# Mutating an antibody against a Mycobacteroides acyl carrier protein

The target is an acyl carrier protein from Mycobacteroides: MNSGNGTVHGVHEIIRGLAPLRRDEIATTDRIIDDLGYDSVRAVELCVVLEMEFELRPITETEAIGMRTVGDVVGLVLERIASSSNDECLS

The starting antibody Fv, numbered sequentially along each chain: VH: EVQLVESGGDLVKPGGSLKLSCAASGFTLSDYQMSWVRQTPDKRLEWVATILRSGSRTYYPDTVKGRFTISRDNAKNTLYLQMSSLKSEDTAMYYCTRHPRIYPPNGDNGDYWGQGTSVTVSS VL: NIMMTQSPSSLAVSAGEKVTMNCKSSQSDQGNWSWTMRIAWYQQKPGQSPKLLIYWASRRASGVPDRFTGSGSGTDFTLTISSVQTEDLAVYYCHQSPSPEYPTFGGGTKLEIK

Co-folded model of the target and the binder:
């Protein structure tokens, strides 16, 4: 599977779909709370969806707090996928 | 059209073994998390196994752990449930399920269940 | 283990009536990071396999009519059918899947149409 092309778009679609403040498009600089209107419940939902969709290791509360912008979320997901895909052909 | 077709259900004696199959068509099996869920004669639903899209991680409840193994063959687009040390309480209709992908881009992200295959464990 | 208790176990109504059914989790605190919000509802019509209606407590699955509404939080969840149709005759199951733990189903609520 090609890992790069769809992942960024997938993360953006998830962030946009869950955002309380609807936007036609979102930018990497958009702030999760201040620009998109996320609250604590939606932040938990975002993390759970990202974990399931990209089969990530659990995102900790500390890591979630550090996801201040759309770009921060994309960066976390890409980092986790890169480390997983190199290691995980194992059962 | 998405289809899941289970087979391999049978009448077996306690302590026996059985391997169930679930043939998938209309989608690529490895793109989805897949599970086996059973429905006991009293109509209760009980999850029995899950395999992640990567295939590297599997999960089981304690009631079947060590006795059941979920696996798949991506080349055949087929999911399996190997059951051993069968007990009377394993008697159920066994369903193969495809987990939904909740944030669909355009496309088929629906939940699907097969029609089930019946397993009876009786002396 | 997390137990899901549904009520009522069965009910019968006329077409066009509103129904509400309930699901209660025996949920103990699963940790500090509220990840246990994965509540779903399934519909099983006679002779058919279960079908997903509602996920994440309140989101309708694709193709599910607007008359089906899920709500609730914490340990208490409801499924409401605003105007029951004859084709809604089914058993309805709630489902919880707290990652990485045990997904569990409720015992079901059987809906009959008079």
């Amino acid at each position: 599977m090609n890992s790069g092309n769809g992942t960024v778009h997938g993360v953006h679609e998830i962030i946009r779909g869950l955002a309380p403040l609807r936007r036609d498009e979102i930018a990497t600089t958009d702030r999760i709370i201040d620009d998109l209107g996320y609250d604590s419940v939606r932040a938990v939902e975002l993390c759970v969806v990202l974990e399931m969709e990209f089969e990530l290791r659990p995102i900790t509360e500390t890591e979630a707090i550090g996801m201040r912008t759309v770009g921060d979320v994309v960066g976390l997901v890409l980092e986790r996928i890169a480390s997983s895909s190199n290691d995980e052909c194992l059962s | 059209e998405v289809q899941l077709v289970e087979s391999g259900g049978d009448l077996v004696k306690p302590g026996g073994s059985l391997k169930l199959s679930c043939a998938a068509s209309g989608f690529t099996l490895s793109d989805y998390q897949m599970s086996w869920v059973r429905q006991t004669p009293d109509k209760r639903l009980e999850w029995v196994a899950t395999i992640l899209r990567s295939g590297s991680r599997t999960y089981y409840p304690d009631t079947v752990k060590g006795r059941f193994t979920i696996s798949r063959d991506n080349a055949k687009n087929t999911l399996y449930l190997q059951m051993s040390s069968l007990k009377s309480e394993d008697t159920a209709m066994y369903y193969c399920t495809r987990h939904p992908r909740i944030y669909p881009p355009n496309g088929d992200n629906g939940d699907y269940w097969g029609q089930g295959t019946s397993v009876t464990v009786s002396s | 283990n997390i137990m899901m208790t549904q009520s009522p176990s069965s009910l019968a109504v006329s077409a066009g009536e509103k129904v509400t059914m309930n699901c209660k989790s025996s949920q103990s605190d699963q940790g500090n990071w509220s990840w246990t919000m994965r509540i779903a509802w399934y519909q099983q019509k006679p002779g058919q396999s279960p079908k997903l209606l509602i996920y994440w407590a309140s989101r309708r699955a694709s193709g599910v009519p607007d008359r089906f509404t899920g709500s609730g939080s914490g340990t208490d969840f409801t499924l409401t059918i605003s105007s029951v149709q004859t084709e809604d005759l089914a058993v309805y199951y709630c489902h919880q899947s707290p990652s990485p733990e045990y997904p569990t189903f409720g015992g079901g609520t059987k809906l009959e149409i008079k």

All structures and binding changes described here are computed predictions, not laboratory measurements.

1. Heavy S56D/light W33I ranks about level with the starting design, which remains the baseline. In CDR-L1, light W33 rests against target V44, C47, E61 and A64, while the smaller isoleucine reaches only V44 and E61. Heavy position 56, in CDR-H2, has no lasting contact before or after. The contacts do not explain why the smaller footprint is tolerated.

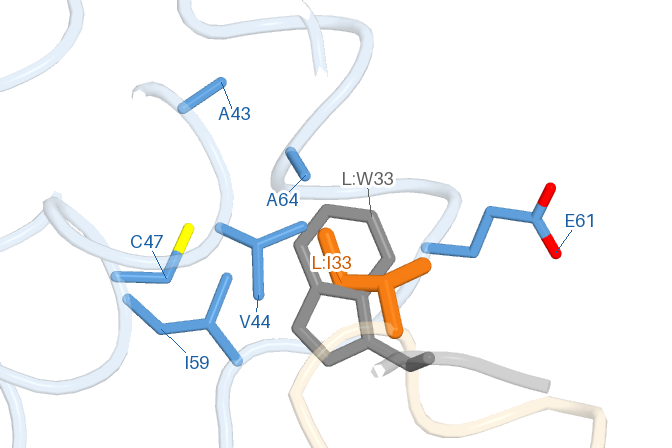
Light W33I, with the old side chain in gray, the new one in orange, and target residues including V44, C47, E61 and A64 in blue. These views use one predicted model apiece and draw its polar contacts as dashes; a bond that most other predictions lack is treated as absent in the text.

2. Heavy P100M is predicted to strengthen binding and becomes the baseline. The CDR-H3 proline has no consistent contact, and methionine only grazes target M52, while heavy S54 loses its backbone hydrogen bond to target E55. So faint a contact hardly explains the gain; removing proline's backbone constraint may help the loop settle.

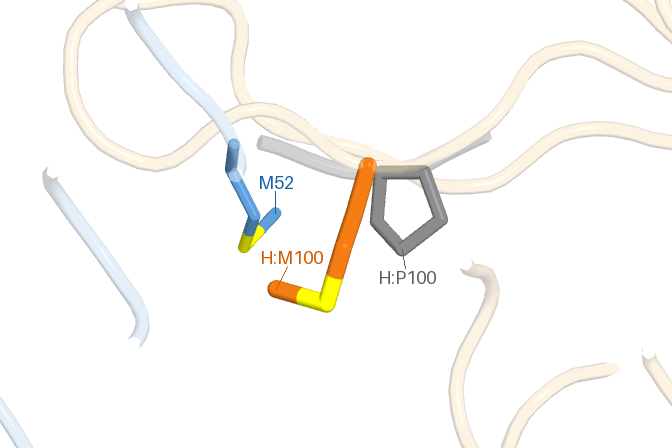
Heavy P100M beside target M52, with the old binder overlaid on the new pose.

3. Heavy R53Q/light R38L ranks far lower. In the baseline, heavy R53 in CDR-H2 hydrogen-bonds to the backbone of target M52 and E53 and holds target E55 through packing, a backbone hydrogen bond and a salt bridge. Light R38 in CDR-L1 pairs with target E51. The variant cannot be placed reliably, plausibly because it gives up two positive charges facing an acidic surface.

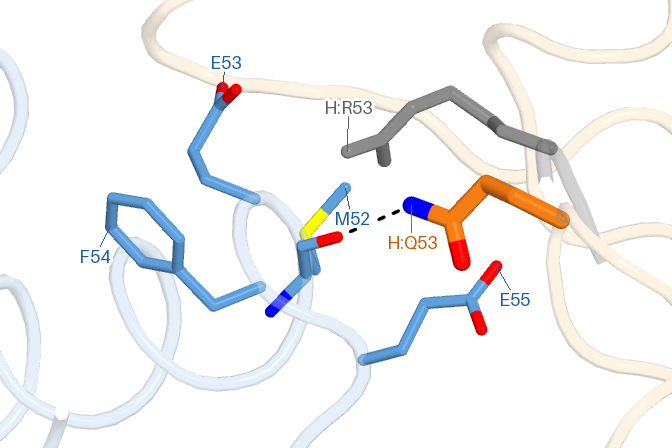
Heavy R53Q with target M52, E53, F54 and E55.

4. With heavy L52T/light P100M, predicted affinity increases, and both mutations join the baseline. Heavy T52 in CDR-H2 lies against target E55, as the leucine did. In CDR-L3, methionine reaches target E55 and L56, where proline had no regular contact. The pose also shifts: heavy Q33 now packs against and hydrogen-bonds to target E55, and heavy R57 bonds to that residue's backbone. This fuller enclosure of E55 may explain the gain, though neither mutation is tested alone.

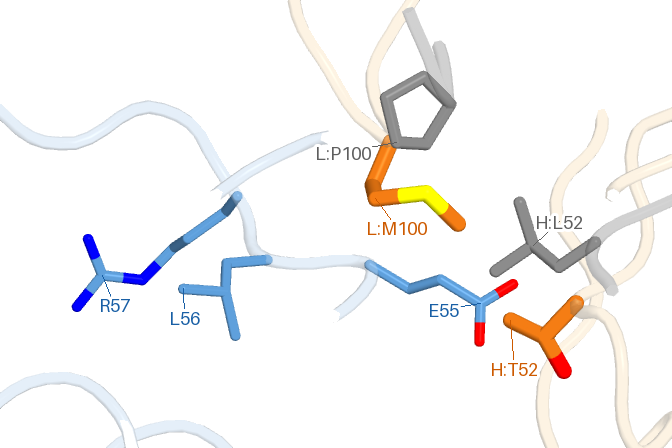
Light P100M and heavy L52T with target E55, L56 and R57.

5. Heavy D111E/light W33I is a poorer predicted binder than the baseline. Heavy position 111, in CDR-H3, makes no sustained contact with either side chain. Light I33 keeps target V44, C47 and E61 but loses the tryptophan's reach to T60 and A64, and heavy Q33 stops packing against target E55. Isoleucine may be too small to cover its patch in this pose.

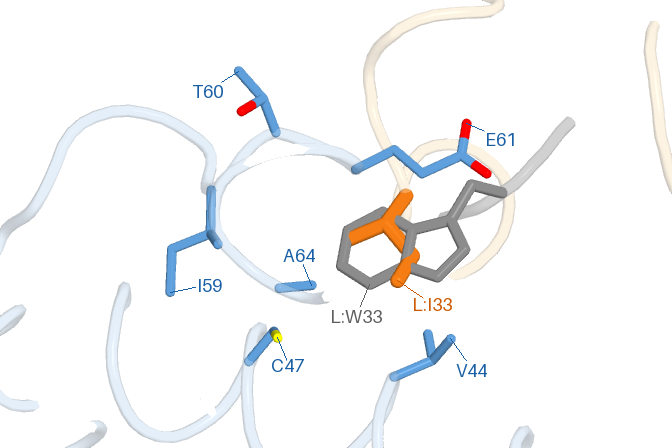
Light W33I with target V44, C47, I59, T60, E61 and A64.

6. Light Q30G/W33I is predicted to weaken binding. Glycine removes the glancing contact between light Q30 and target T60, and isoleucine retains only target V44 and C47. Reduced packing and a more flexible CDR-L1 could both contribute.

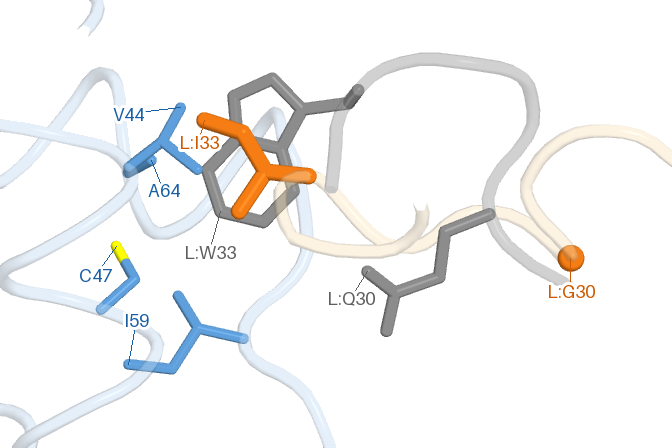
Light Q30G/W33I with target V44, C47, I59 and A64, the old binder superimposed on the new pose.

7. Heavy T52W/R53H is predicted to destabilize the complex substantially. Both new residues still lie against target E55, and histidine hydrogen-bonds to it, but the arginine's bond to the target M52 backbone is gone. Heavy S54 gains hydrogen bonds to target E55 as heavy Q33 lets go of it, and heavy R57 leaves target S84. Light R59 also ends up near target R42, a like charge. A bulky tryptophan beside a mostly neutral histidine seems to disturb more than the new bonds repay.

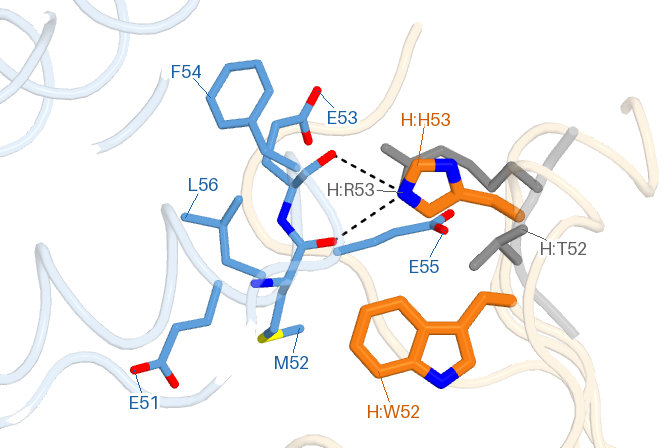
Heavy T52W/R53H with target residues E51 through L56.

8. Predicted affinity decreases sharply with heavy Y103D/light M37L. Heavy Y103 in CDR-H3 covers target I14 and V49, whereas aspartate merely brushes target E53. Light L37 in CDR-L1 keeps target V44 but loses the methionine's contacts with E45 and V48. Light R38 also leaves target P58, and light S99 loses its bond to the target E51 backbone. An acid probably suits this hydrophobic spot beside a glutamate poorly, although the two mutations are not separated here.

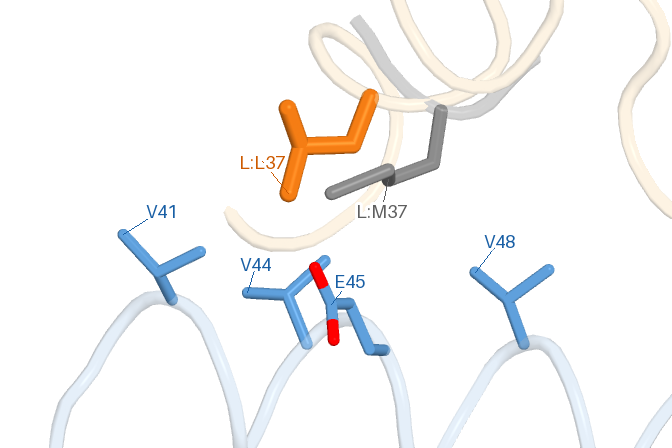
Light M37L with target V41, V44, E45 and V48.

9. Heavy I102R/light W33K ranks lower. Arginine in CDR-H3 preserves the isoleucine's packing against target M52, but lysine holds none of the tryptophan's contacts. Light M37 slips off target E45 and V48, and light S99 loses its bond to target E51, while heavy Y103 picks up target E13. A flexible, charged chain is likely a poor substitute for a broad ring, even with target E61 nearby.

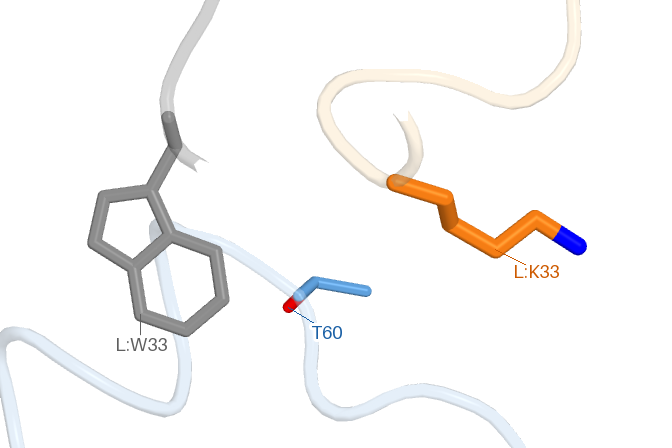
Light W33K near target T60, with the old binder overlaid on the new pose.

10. Heavy Q33R/Y103L is predicted to destabilize the complex. In CDR-H1, arginine trades the glutamine's hydrogen bond and packing at target E55 for a salt bridge. It also bonds to the target M52 backbone, but heavy R53 loses its own bond there. Leucine gives up the tyrosine's hold on target I14 and V49. Although heavy P104 gains target G17, packing at target S84 and P58 disappears, so the new contacts appear not to offset the losses.

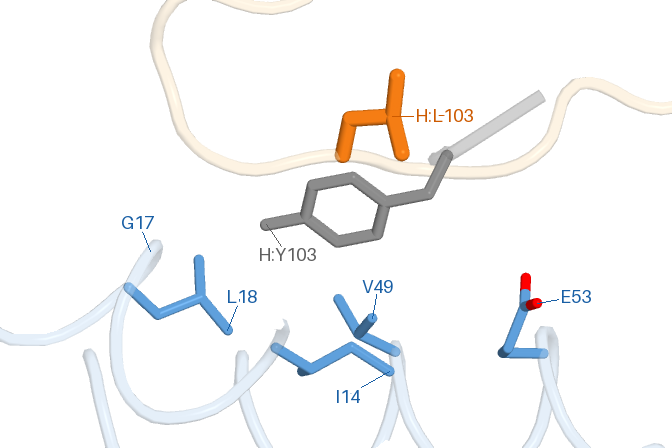
Heavy Y103L with target I14, G17, L18, V49 and E53.

11. Heavy S30R/S56H ranks below the baseline. Heavy position 30, in CDR-H1, finds no regular partner, and heavy position 56 only skims target E88 before and after. The cost seems indirect: heavy Q33 releases target E55, and light S99 loses its hydrogen bond to the target E51 backbone.

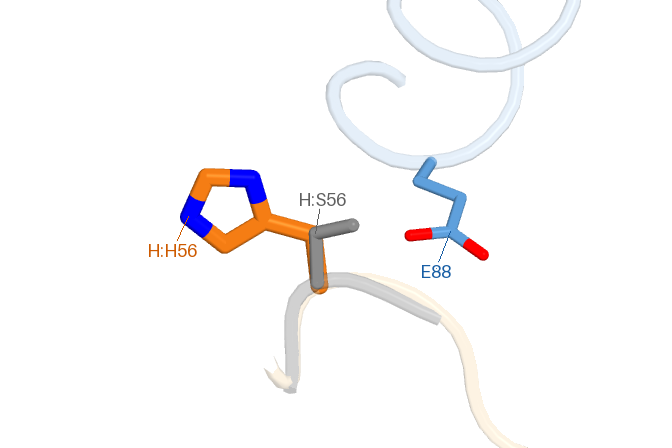
Heavy S56H beside target E88.

12. Heavy Q33R/Y103I is a much poorer predicted binder. This time arginine only grazes target M52 and E55, leaving the glutamine's hydrogen bond unreplaced. Isoleucine keeps target I14 but misses V49. Heavy R53 and light S99 lose their bonds to the backbone of target M52 and E51, respectively, and light S99 replaces light R38 against target P58. As with leucine, an aliphatic chain may lack the tyrosine's reach, but both variants also carry heavy Q33R.

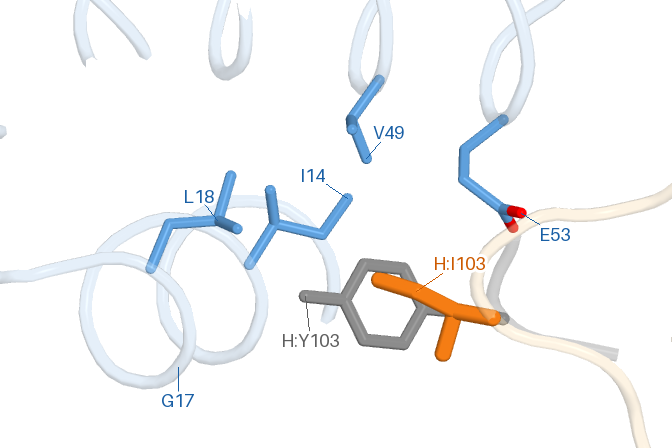
Heavy Y103I with target I14, G17, L18, V49 and E53.

13. Heavy G107P/light M37L is predicted to stabilize the complex and becomes the baseline. Here leucine keeps the methionine's contacts with target V44, E45 and V48. Heavy position 107 has no persistent contact either way, but proline may stiffen CDR-H3, where heavy Y103 gains a hydrogen bond to the target E13 backbone. Neither mutation can take sole credit, though the result suggests that heavy Y103D was the main liability in variant 8.

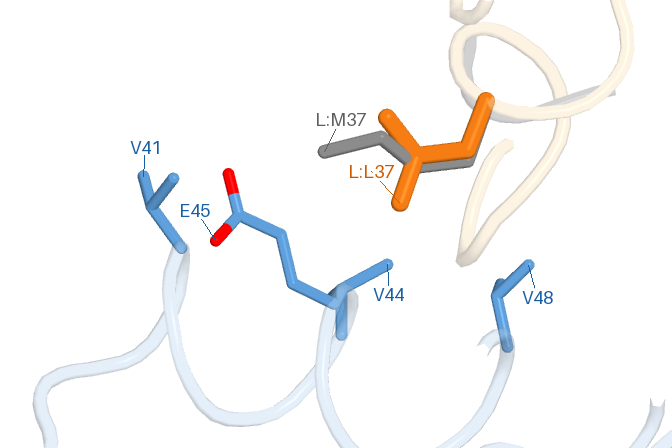
Light M37L with target V41, V44, E45 and V48.

14. Heavy R57Y/M100F is predicted to weaken binding greatly. Tyrosine in CDR-H2 keeps the contact with target S84 and bonds to its backbone, but forfeits the arginine's bond to the target E55 backbone. Phenylalanine sits more fully against target M52 than methionine does, while heavy Y103 loses target L18. Removing a positive charge near target E55, or crowding CDR-H3, may outweigh the added packing.

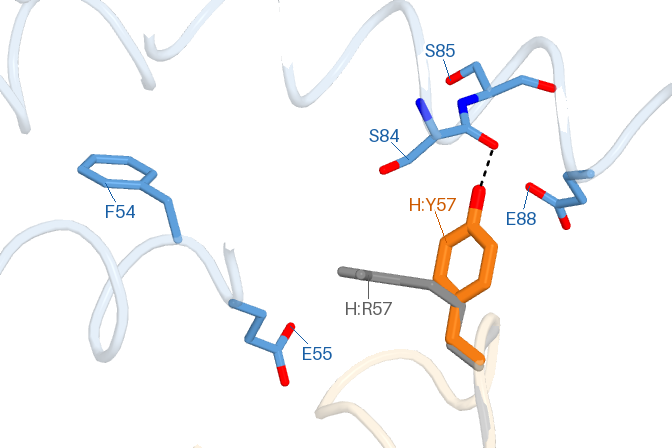
Heavy R57Y with target F54, E55, S84, S85 and E88.

15. Heavy R53F/light L37I ranks far below the baseline. No dependable pose emerges, so the new contacts are unknown. Phenylalanine cannot supply the arginine's salt bridge to target E55 or its hydrogen bonds to the backbone of target M52 and E53. Isoleucine, which branches closer to the backbone than leucine, may also fit target V44, E45 and V48 less well.

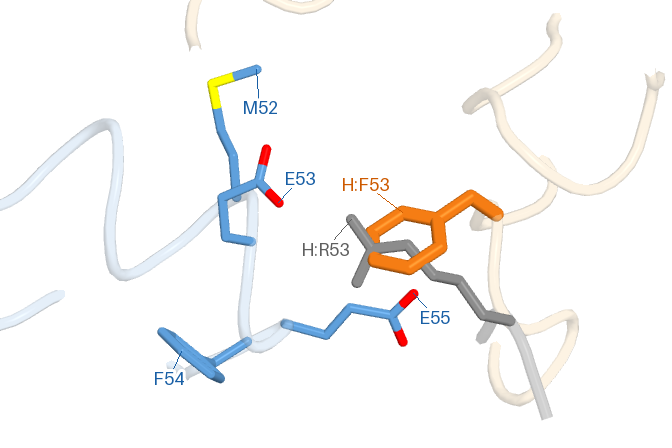
Heavy R53F with target M52, E53, F54 and E55.

16. With light W33Y/W56N, predicted affinity decreases steeply. In the baseline, light W33 spans target V44, C47, T60, E61 and A64 and hydrogen-bonds to the target I59 backbone, while light W56 in CDR-L2 covers target E45, V48 and V49. The variant's placement is too uncertain to read, but shrinking both tryptophans probably removes much of the light chain's packing surface.

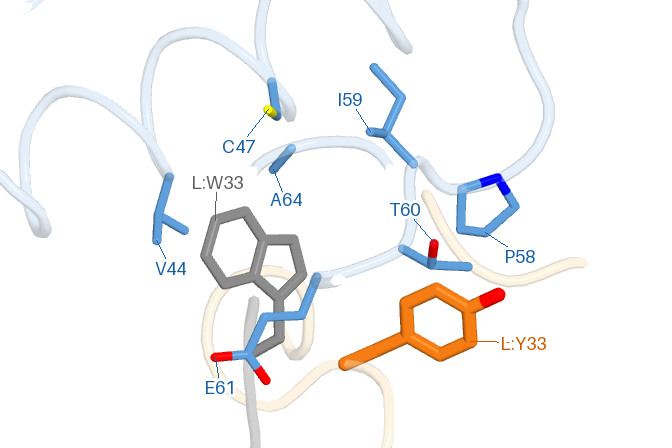
Light W33Y with target residues including V44, C47, I59 and E61, the variant overlaid on the earlier design's pose.

The best design overall is variant 13, which carries heavy L52T/P100M/G107P and light M37L/P100M. It ranks far higher than the starting design, and its interface is predicted with moderate confidence.

Its sequence is: VH: EVQLVESGGDLVKPGGSLKLSCAASGFTLSDYQMSWVRQTPDKRLEWVATITRSGSRTYYPDTVKGRFTISRDNAKNTLYLQMSSLKSEDTAMYYCTRHMRIYPPNPDNGDYWGQGTSVTVSS VL: NIMMTQSPSSLAVSAGEKVTMNCKSSQSDQGNWSWTLRIAWYQQKPGQSPKLLIYWASRRASGVPDRFTGSGSGTDFTLTISSVQTEDLAVYYCHQSPSMEYPTFGGGTKLEIK

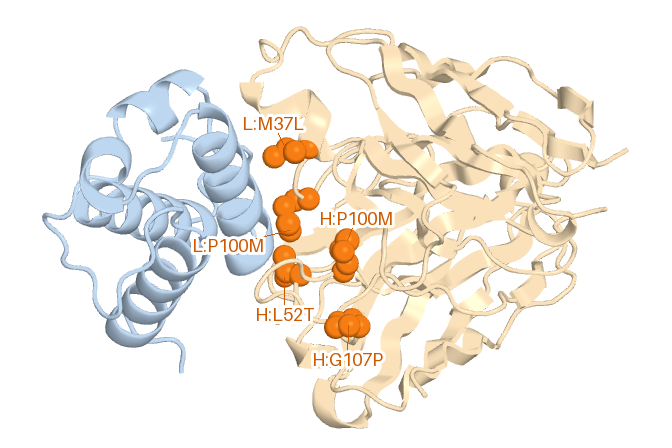
The final complex, with the target in pale blue, the binder in pale orange and side chains that differ from the start as orange spheres.

Against this target, the predictions favor positive charges and hydrogen-bond donors along the acidic stretch from E51 to E55. Heavy R53 engages both the target backbone and E55, supported by heavy Q33, T52 and R57, with light M100 packing against target E55 and L56. Further arginines pair with other glutamates: heavy R101 with target E53, light R38 with target E51, and light R59 with target E45.

On the target's helices, the predictions favor large aromatics backed by aliphatic side chains. Light W33, L37 and W56 cover the surface around target V44, V48 and V49, heavy I102 meets target V49 and M52, and heavy Y103 reaches target I14 and L18. Heavy M100 and P107 make little direct contact and may instead shape CDR-H3.

The changes to avoid are replacing heavy R53 or Y103, shrinking the light-chain tryptophans, and removing arginines from the acidic stretch. These cautions come from paired mutations, so each position's share is uncertain. Extra positive charge is no general remedy either: the variants that add arginine at heavy position 30, 33 or 102 all rank lower.